# Shaping a minibinder for a DUF3630 family protein

The target is a DUF3630 family protein from Thalassotalea euphylliae.

Target sequence: MQQLTPSSSLAISAVWQRDDHLDIRFDGEFDEEDFTPLTQRVLDRLDNARVLENIPGADRHNVRFSLQLAGQNGYFVLNFEVYSQSCWLAAESDSELLILTELHHLLSGGT

Starting binder, the first reference: DSYYFEFRRYVRYFINYYYYLRETGIADDDDLLAEIENITTPDGYKAAYERLMAIPNLSPYLRRKLEDTYADFLRFVRNQ

Backbone model:
Amino acid sequence: MQQLTPSSSLAISAVWQRDDHLDIRFDGEFDEEDFTPLTQRVLDRLDNARVLENIPGADRHNVRFSLQLAGQNGYFVLNFEVYSQSCWLAAESDSELLILTELHHLLSGGT
Amino acid sequence: DSYYFEFRRYVRYFINYYYYLRETGIADDDDLLAEIENITTPDGYKAAYERLMAIPNLSPYLRRKLEDTYADFLRFVRNQ
């Protein structure tokens, strides 16, 4: 069955940098069926992202991944929560916190 | 430091739920939002949970999400 709604082809519409995470907005509402394709869409913007763990959940999805930037290995969690329609990418330590600005640039279309 | 960042993830769930409540007109309490944004301890998390659960007109679904989130938080803290 095909749907003609934006949710079947959701794209990143905005990314905001906060103190310790990036807030990500899509151009429509997402639900559980979007977790896998939206994860891939976000990670495709990031060079060499490698999924380490998917944490399953009905209304929640957390993806731990690693990324190599500027010769530095970093660990992050991409988080989805359906009820609040929130998606955010958080660093797992202070060292990853330092590179969030570069990730903001990459996710905002600076490629 | 991994404890701090995972703790902040649980705080983020509450912040995002509160923003959604504000956007939908169910809540409008800047003091509560500031309290949630400044949680630094498990006791602070519990206090915020209780204030969130006291908001009138929460949907049964959101009430369940808050309960599940708090249970997950307690499990996280207990495993430290």

All structures and mutation effects here are drawn from a computer model's assessment of the interface, not from measurements.

## The binder's first helix and the packing around target Y83

What happens when the binder changes Y to W at position 4 and R to Y at position 12?

Result: Predicted binding is reduced. In the reference's first helix, Y4 only grazes target D20, while R12 hydrogen-bonds to target H21 and rests against H21 and W88. The variant cannot be placed reliably. Losing the arginine's contacts may matter, but either mutation could be responsible.

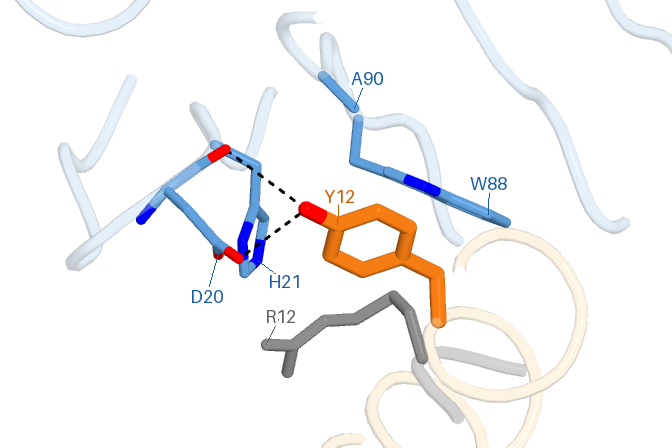
R to Y at position 12 beside target D20, H21, W88 and A90, with the old side chain gray, the new one orange and target residues blue. Dashes in these pictures mark polar contacts in a single prediction; only those that persist from model to model count as bonds in the text.

What about L to M at position 62, in the fourth helix?

Result: The calculation disfavors it. Binder L62 sits against target Y83, and with methionine the binding arrangement becomes uncertain. Both are hydrophobic, so leucine's branched shape may count.

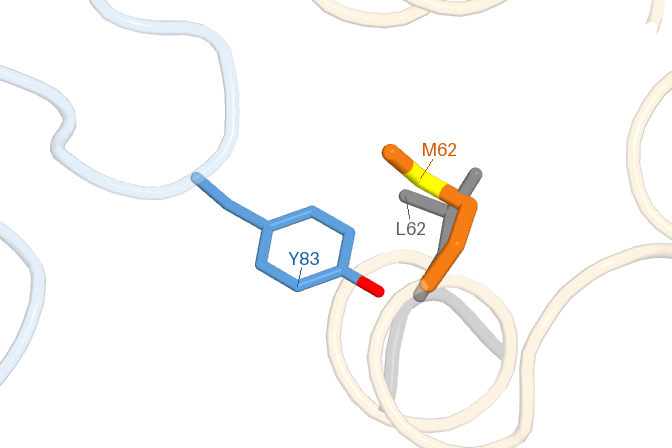
L to M at position 62, next to target Y83.

How does the binder fare with F to L at position 5 and L to F at position 62?

Result: Predicted affinity falls sharply. Binder F5, in the first helix, lies across target A91, E92, S93, D94 and L97, while L62 meets target Y83. The swap leaves no dependable complex, suggesting that at least one site needs more than hydrophobicity.

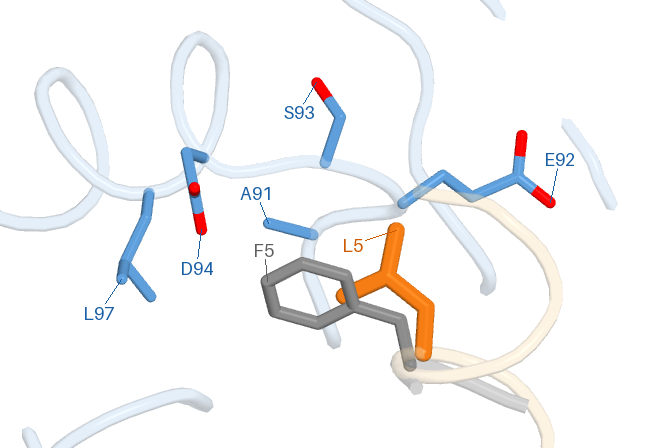
F to L at position 5, overlaid on the reference pose near target A91, E92, S93, D94 and L97.

What does Y to L at position 61 do?

Result: Predicted binding is improved, and this variant becomes the reference. Binder Y61, in the fourth helix, hydrogen-bonds to target D59 and touches Y83. Leucine gives up the bond but keeps the ring contact, while binder K65 gains packing against target Y83 and binder T69 against target R60. Removing the bulky tyrosine may let the helix settle more snugly.

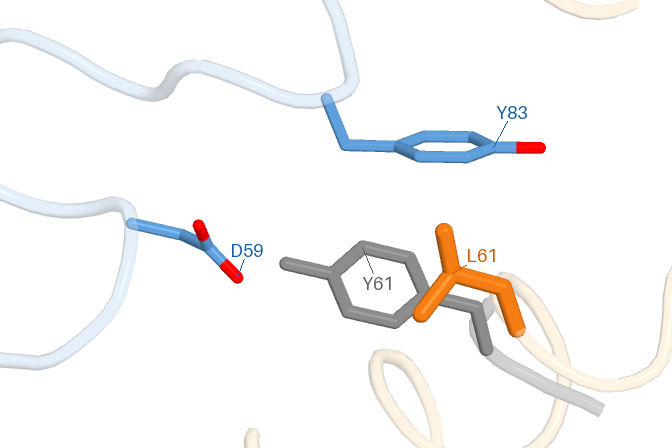
Y to L at position 61, with target D59 and Y83.

What follows from F to H at position 5 together with L to K at position 62?

Result: The variant is much less likely to bind, by the model. Binder F5 now covers target A91, E92 and S93, and L62 still touches target Y83. Both replacements are more polar, a plausible cost at packing sites, though the new structure is too uncertain to confirm it.

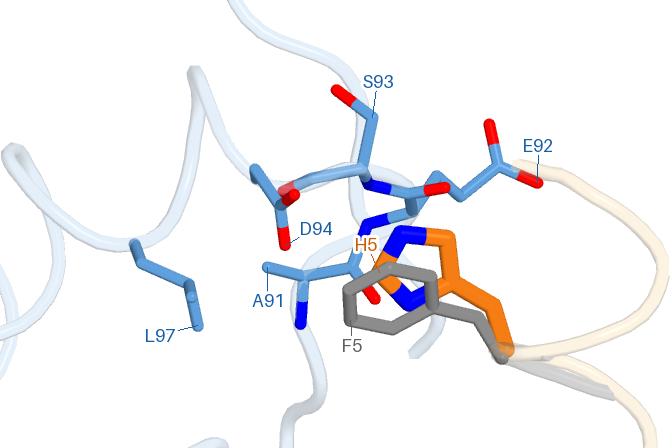
F to H at position 5, overlaid on the reference pose near target A91, E92 and S93.

And L to V at position 62 with D to Y at position 72?

Result: The predicted effect is strongly negative. Valine has less reach toward target Y83, and tyrosine cannot reproduce the salt bridge from binder D72, in the fourth helix, to target R60. Either could explain why the model finds no convincing fit.

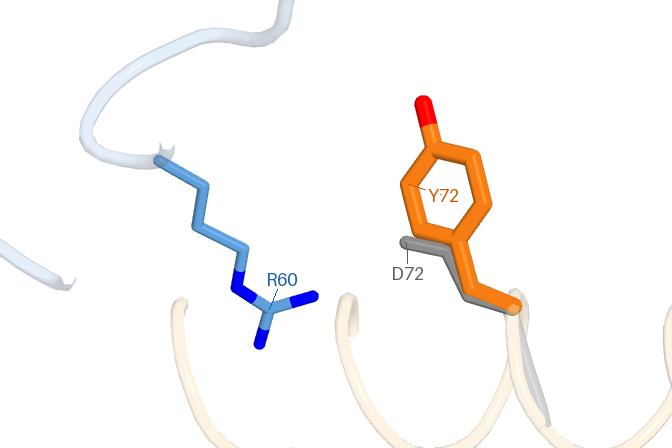
D to Y at position 72, overlaid on the reference pose beside target R60.

## The strand surface around target W88

What comes of R to E at position 12 plus L to Y at position 61?

Result: The calculation strongly disfavors the pair, and the binder's placement is unresolved. In the reference, R12 leans on target W88 and L61 on target Y83. Glutamate shortens the first side chain and reverses its charge, while tyrosine undoes the earlier gain, so the loss cannot be assigned to glutamate alone.

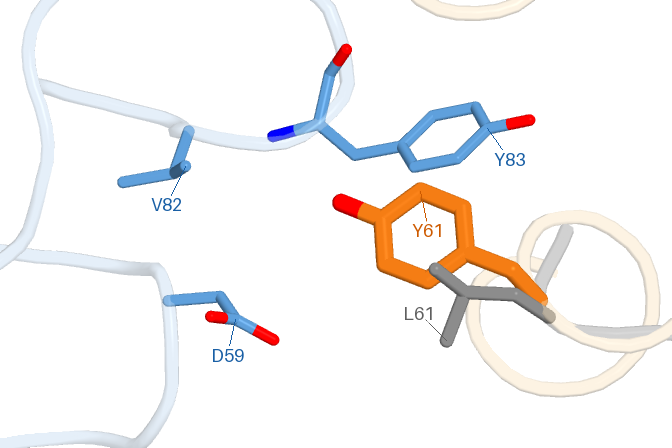
L to Y at position 61, overlaid on the reference pose near target D59, V82 and Y83.

How about D to Q at position 1 and R to L at position 9?

Result: Predicted affinity rises, and both mutations join the reference. At the binder's tip, D1 scarcely reaches target E92, whereas Q1 rests against target R64. In the first helix, R9 sits near that same positively charged R64, whereas L9 packs against target W88. Binder F5 gains target V77 and A90 but loses S93, and binder K65 slips off target Y83. Trading repulsion for hydrophobic packing is a plausible explanation, although the two mutations are not tested separately.

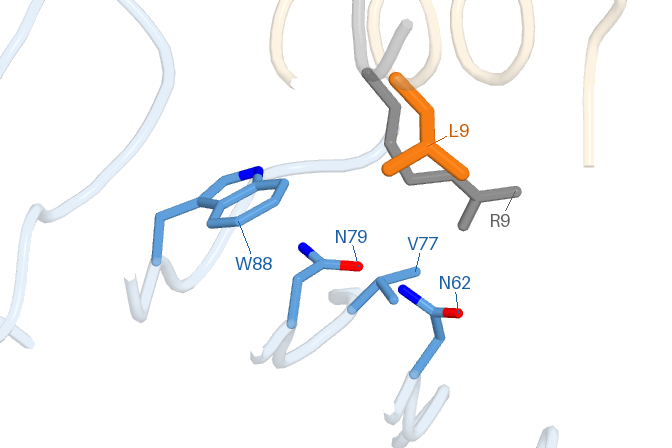
R to L at position 9, among target N62, V77, N79 and W88.

What is the effect of Y to R at position 13?

Result: Predicted binding is greatly reduced. From the first helix, Y13 contacts target R60, E81 and W88 and hydrogen-bonds to N62. Arginine yields no trustworthy arrangement, perhaps because it removes the ring and brings positive charge near target R60.

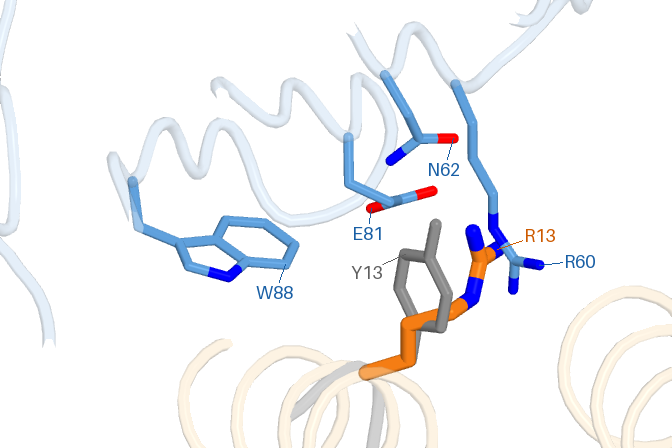
Y to R at position 13, overlaid on the reference pose among target R60, N62, E81 and W88.

What if R to N at position 12 accompanies Y to K at position 13?

Result: Predicted affinity falls steeply, with no clear placement for the binder. Both original residues touch target W88, and Y13 also engages target R60, N62 and E81. This fits a poor tolerance for positive charge at position 13, though shortening residue 12 may contribute.

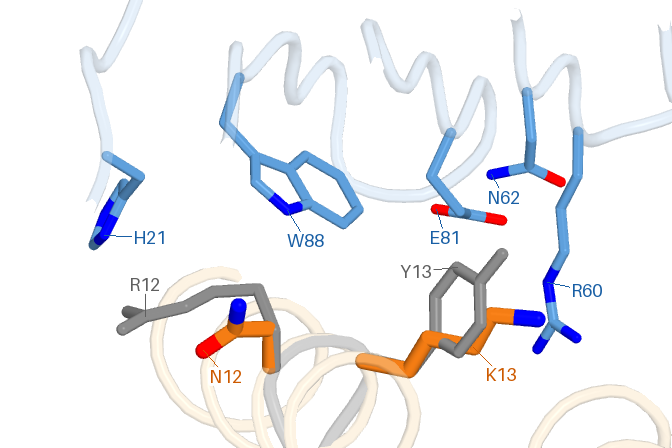
Y to K at position 13 and R to N at position 12, overlaid on the reference pose near target H21, R60, N62, E81 and W88.

## The target loops at D59 and Y83

How does K to N at position 65 play out?

Result: The model makes binding far less likely. Binder K65, in the fourth helix, lies against target D59 and forms a salt bridge with it. Short, neutral asparagine cannot supply that charge pair, which may be why no reliable complex emerges.

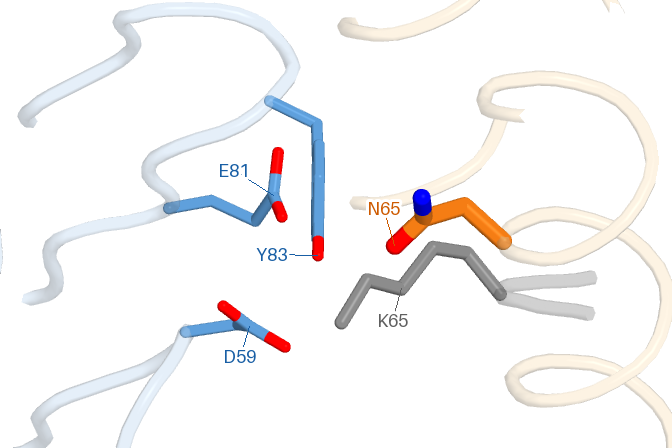
K to N at position 65, with target D59, E81 and Y83.

What happens with Y to R at position 20, in the first helix?

Result: The predicted effect is positive, giving a new reference. Arginine lies against target Y83 and S84, just as tyrosine does. Binder K65 regains its contact with target Y83, while binder S59 loses a hydrogen bond to it. These exchanges do not clearly explain the gain.

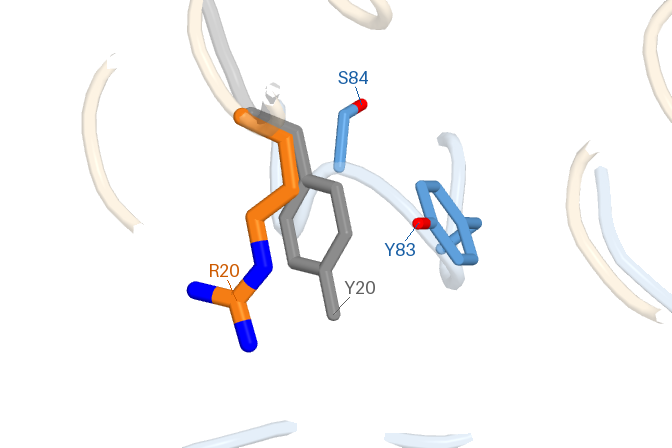
Y to R at position 20, beside target Y83 and S84.

What about L to R at position 61?

Result: Predicted binding is essentially unchanged, so leucine stays. Arginine preserves the contact with target Y83 and adds a salt bridge to D59. An extra charge pair need not help, possibly because both partners give up interactions with water to form it.

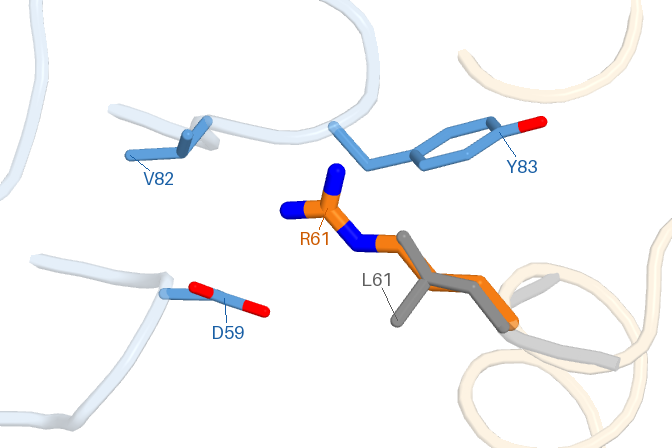
L to R at position 61, near target D59, V82 and Y83.

## Target W88 and positions outside the interface

What does L to N at position 9 do?

Result: Predicted affinity falls. Asparagine still touches target W88 and adds hydrogen bonds to N79 and W88. Meanwhile, binder F5 leaves target V77 and A90 for S93, D94 and L97. The site appears to prefer a nonpolar side chain despite offering hydrogen-bond partners.

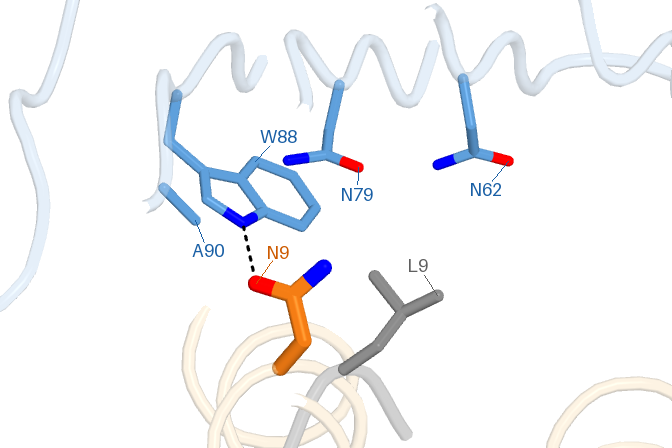
L to N at position 9, among target N62, N79, W88 and A90.

How does the binder respond to D to P at position 30?

Result: The predicted effect is neutral, and the mutation is not kept. Neither residue makes a consistent target contact from this spot in the second helix.

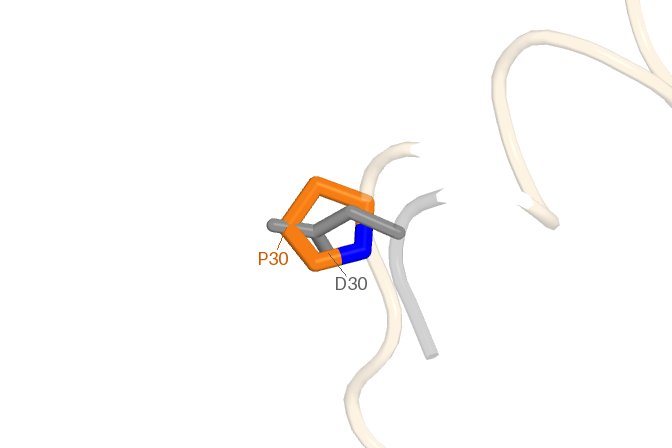
D to P at position 30, with no target residue close enough to draw.

And D to S at position 68, in the fourth helix?

Result: Predicted affinity stays about level, and the reference stands. Neither side chain regularly meets the target. Binder Y17 loses its hydrogen bond to target E81 without evident cost.

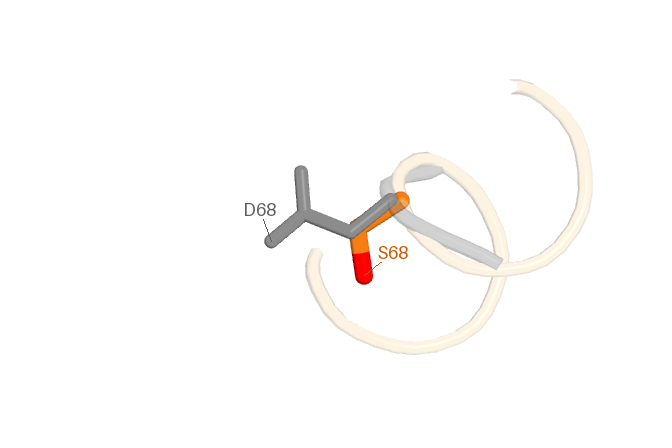
D to S at position 68, with no target residue near enough to show.

## Between target D59 and Y83

What follows from K to S at position 65?

Result: The calculation heavily disfavors it. Serine keeps touching target Y83 and hydrogen-bonds to E81, but the salt bridge to D59 disappears and the binder shifts. Its F5 trades target V77, A90 and A91 for S93 and D94, and its R12 picks up target D20. Lysine may therefore help hold the whole interface in register.

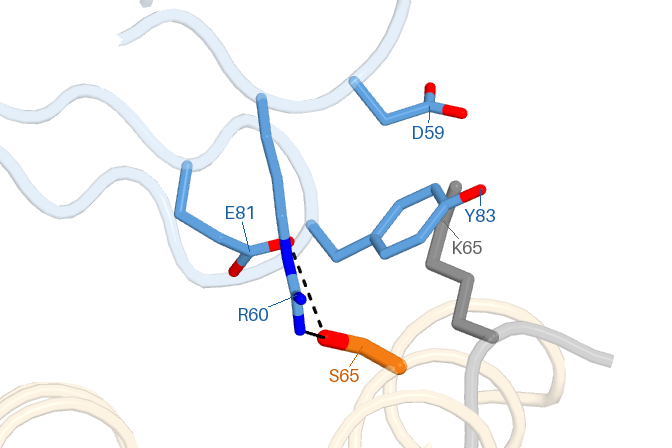
K to S at position 65, with target D59, R60, E81 and Y83.

How does K to N at position 65 fare now that the binder carries R20?

Result: Predicted binding is reduced, though by less than in the earlier background. Asparagine retains contact with target Y83 but loses the salt bridge to D59, again pointing to the value of lysine's charge and reach.

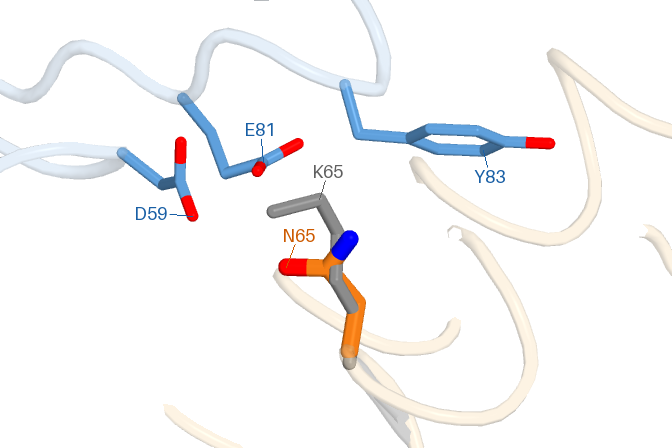
K to N at position 65, beside target D59, E81 and Y83.

## The whole interface

The best design carries D to Q at position 1, R to L at position 9, Y to R at position 20 and Y to L at position 61. Its predicted binding is greatly improved over the start, and its interface is modelled with confidence.

Final sequence: QSYYFEFRLYVRYFINYYYRLRETGIADDDDLLAEIENITTPDGYKAAYERLMAIPNLSPLLRRKLEDTYADFLRFVRNQ

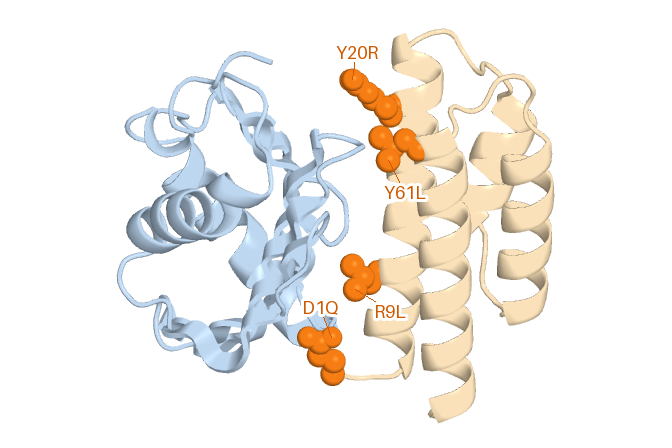
The final complex, with the target pale blue, the binder pale orange and side chains that differ from the start as orange spheres.

On the binder's first helix, the predictions favor nonpolar L9 against target W88 and aromatic Y13 among target R60, N62, E81 and W88. The favored design also keeps F5 over target V77 and A90 through E92, and R12 against target W88, although neither is mutated alone. Binder R8, N16 and Y17 supply polar contacts whose importance is untested.

Around target Y83, the predictions favor arginine at binder position 20, leucine or arginine at 61, and leucine at 62. The fourth helix also pairs charges: binder K65 with target D59 and, on less direct evidence, binder D72 with target R60.

The calculations argue against positive charge at position 13, asparagine at 9, short neutral residues at 65 and the tested replacements for L62. At positions 9 and 65, new hydrogen bonds do not make up for losing a well-placed hydrophobic side chain or salt bridge.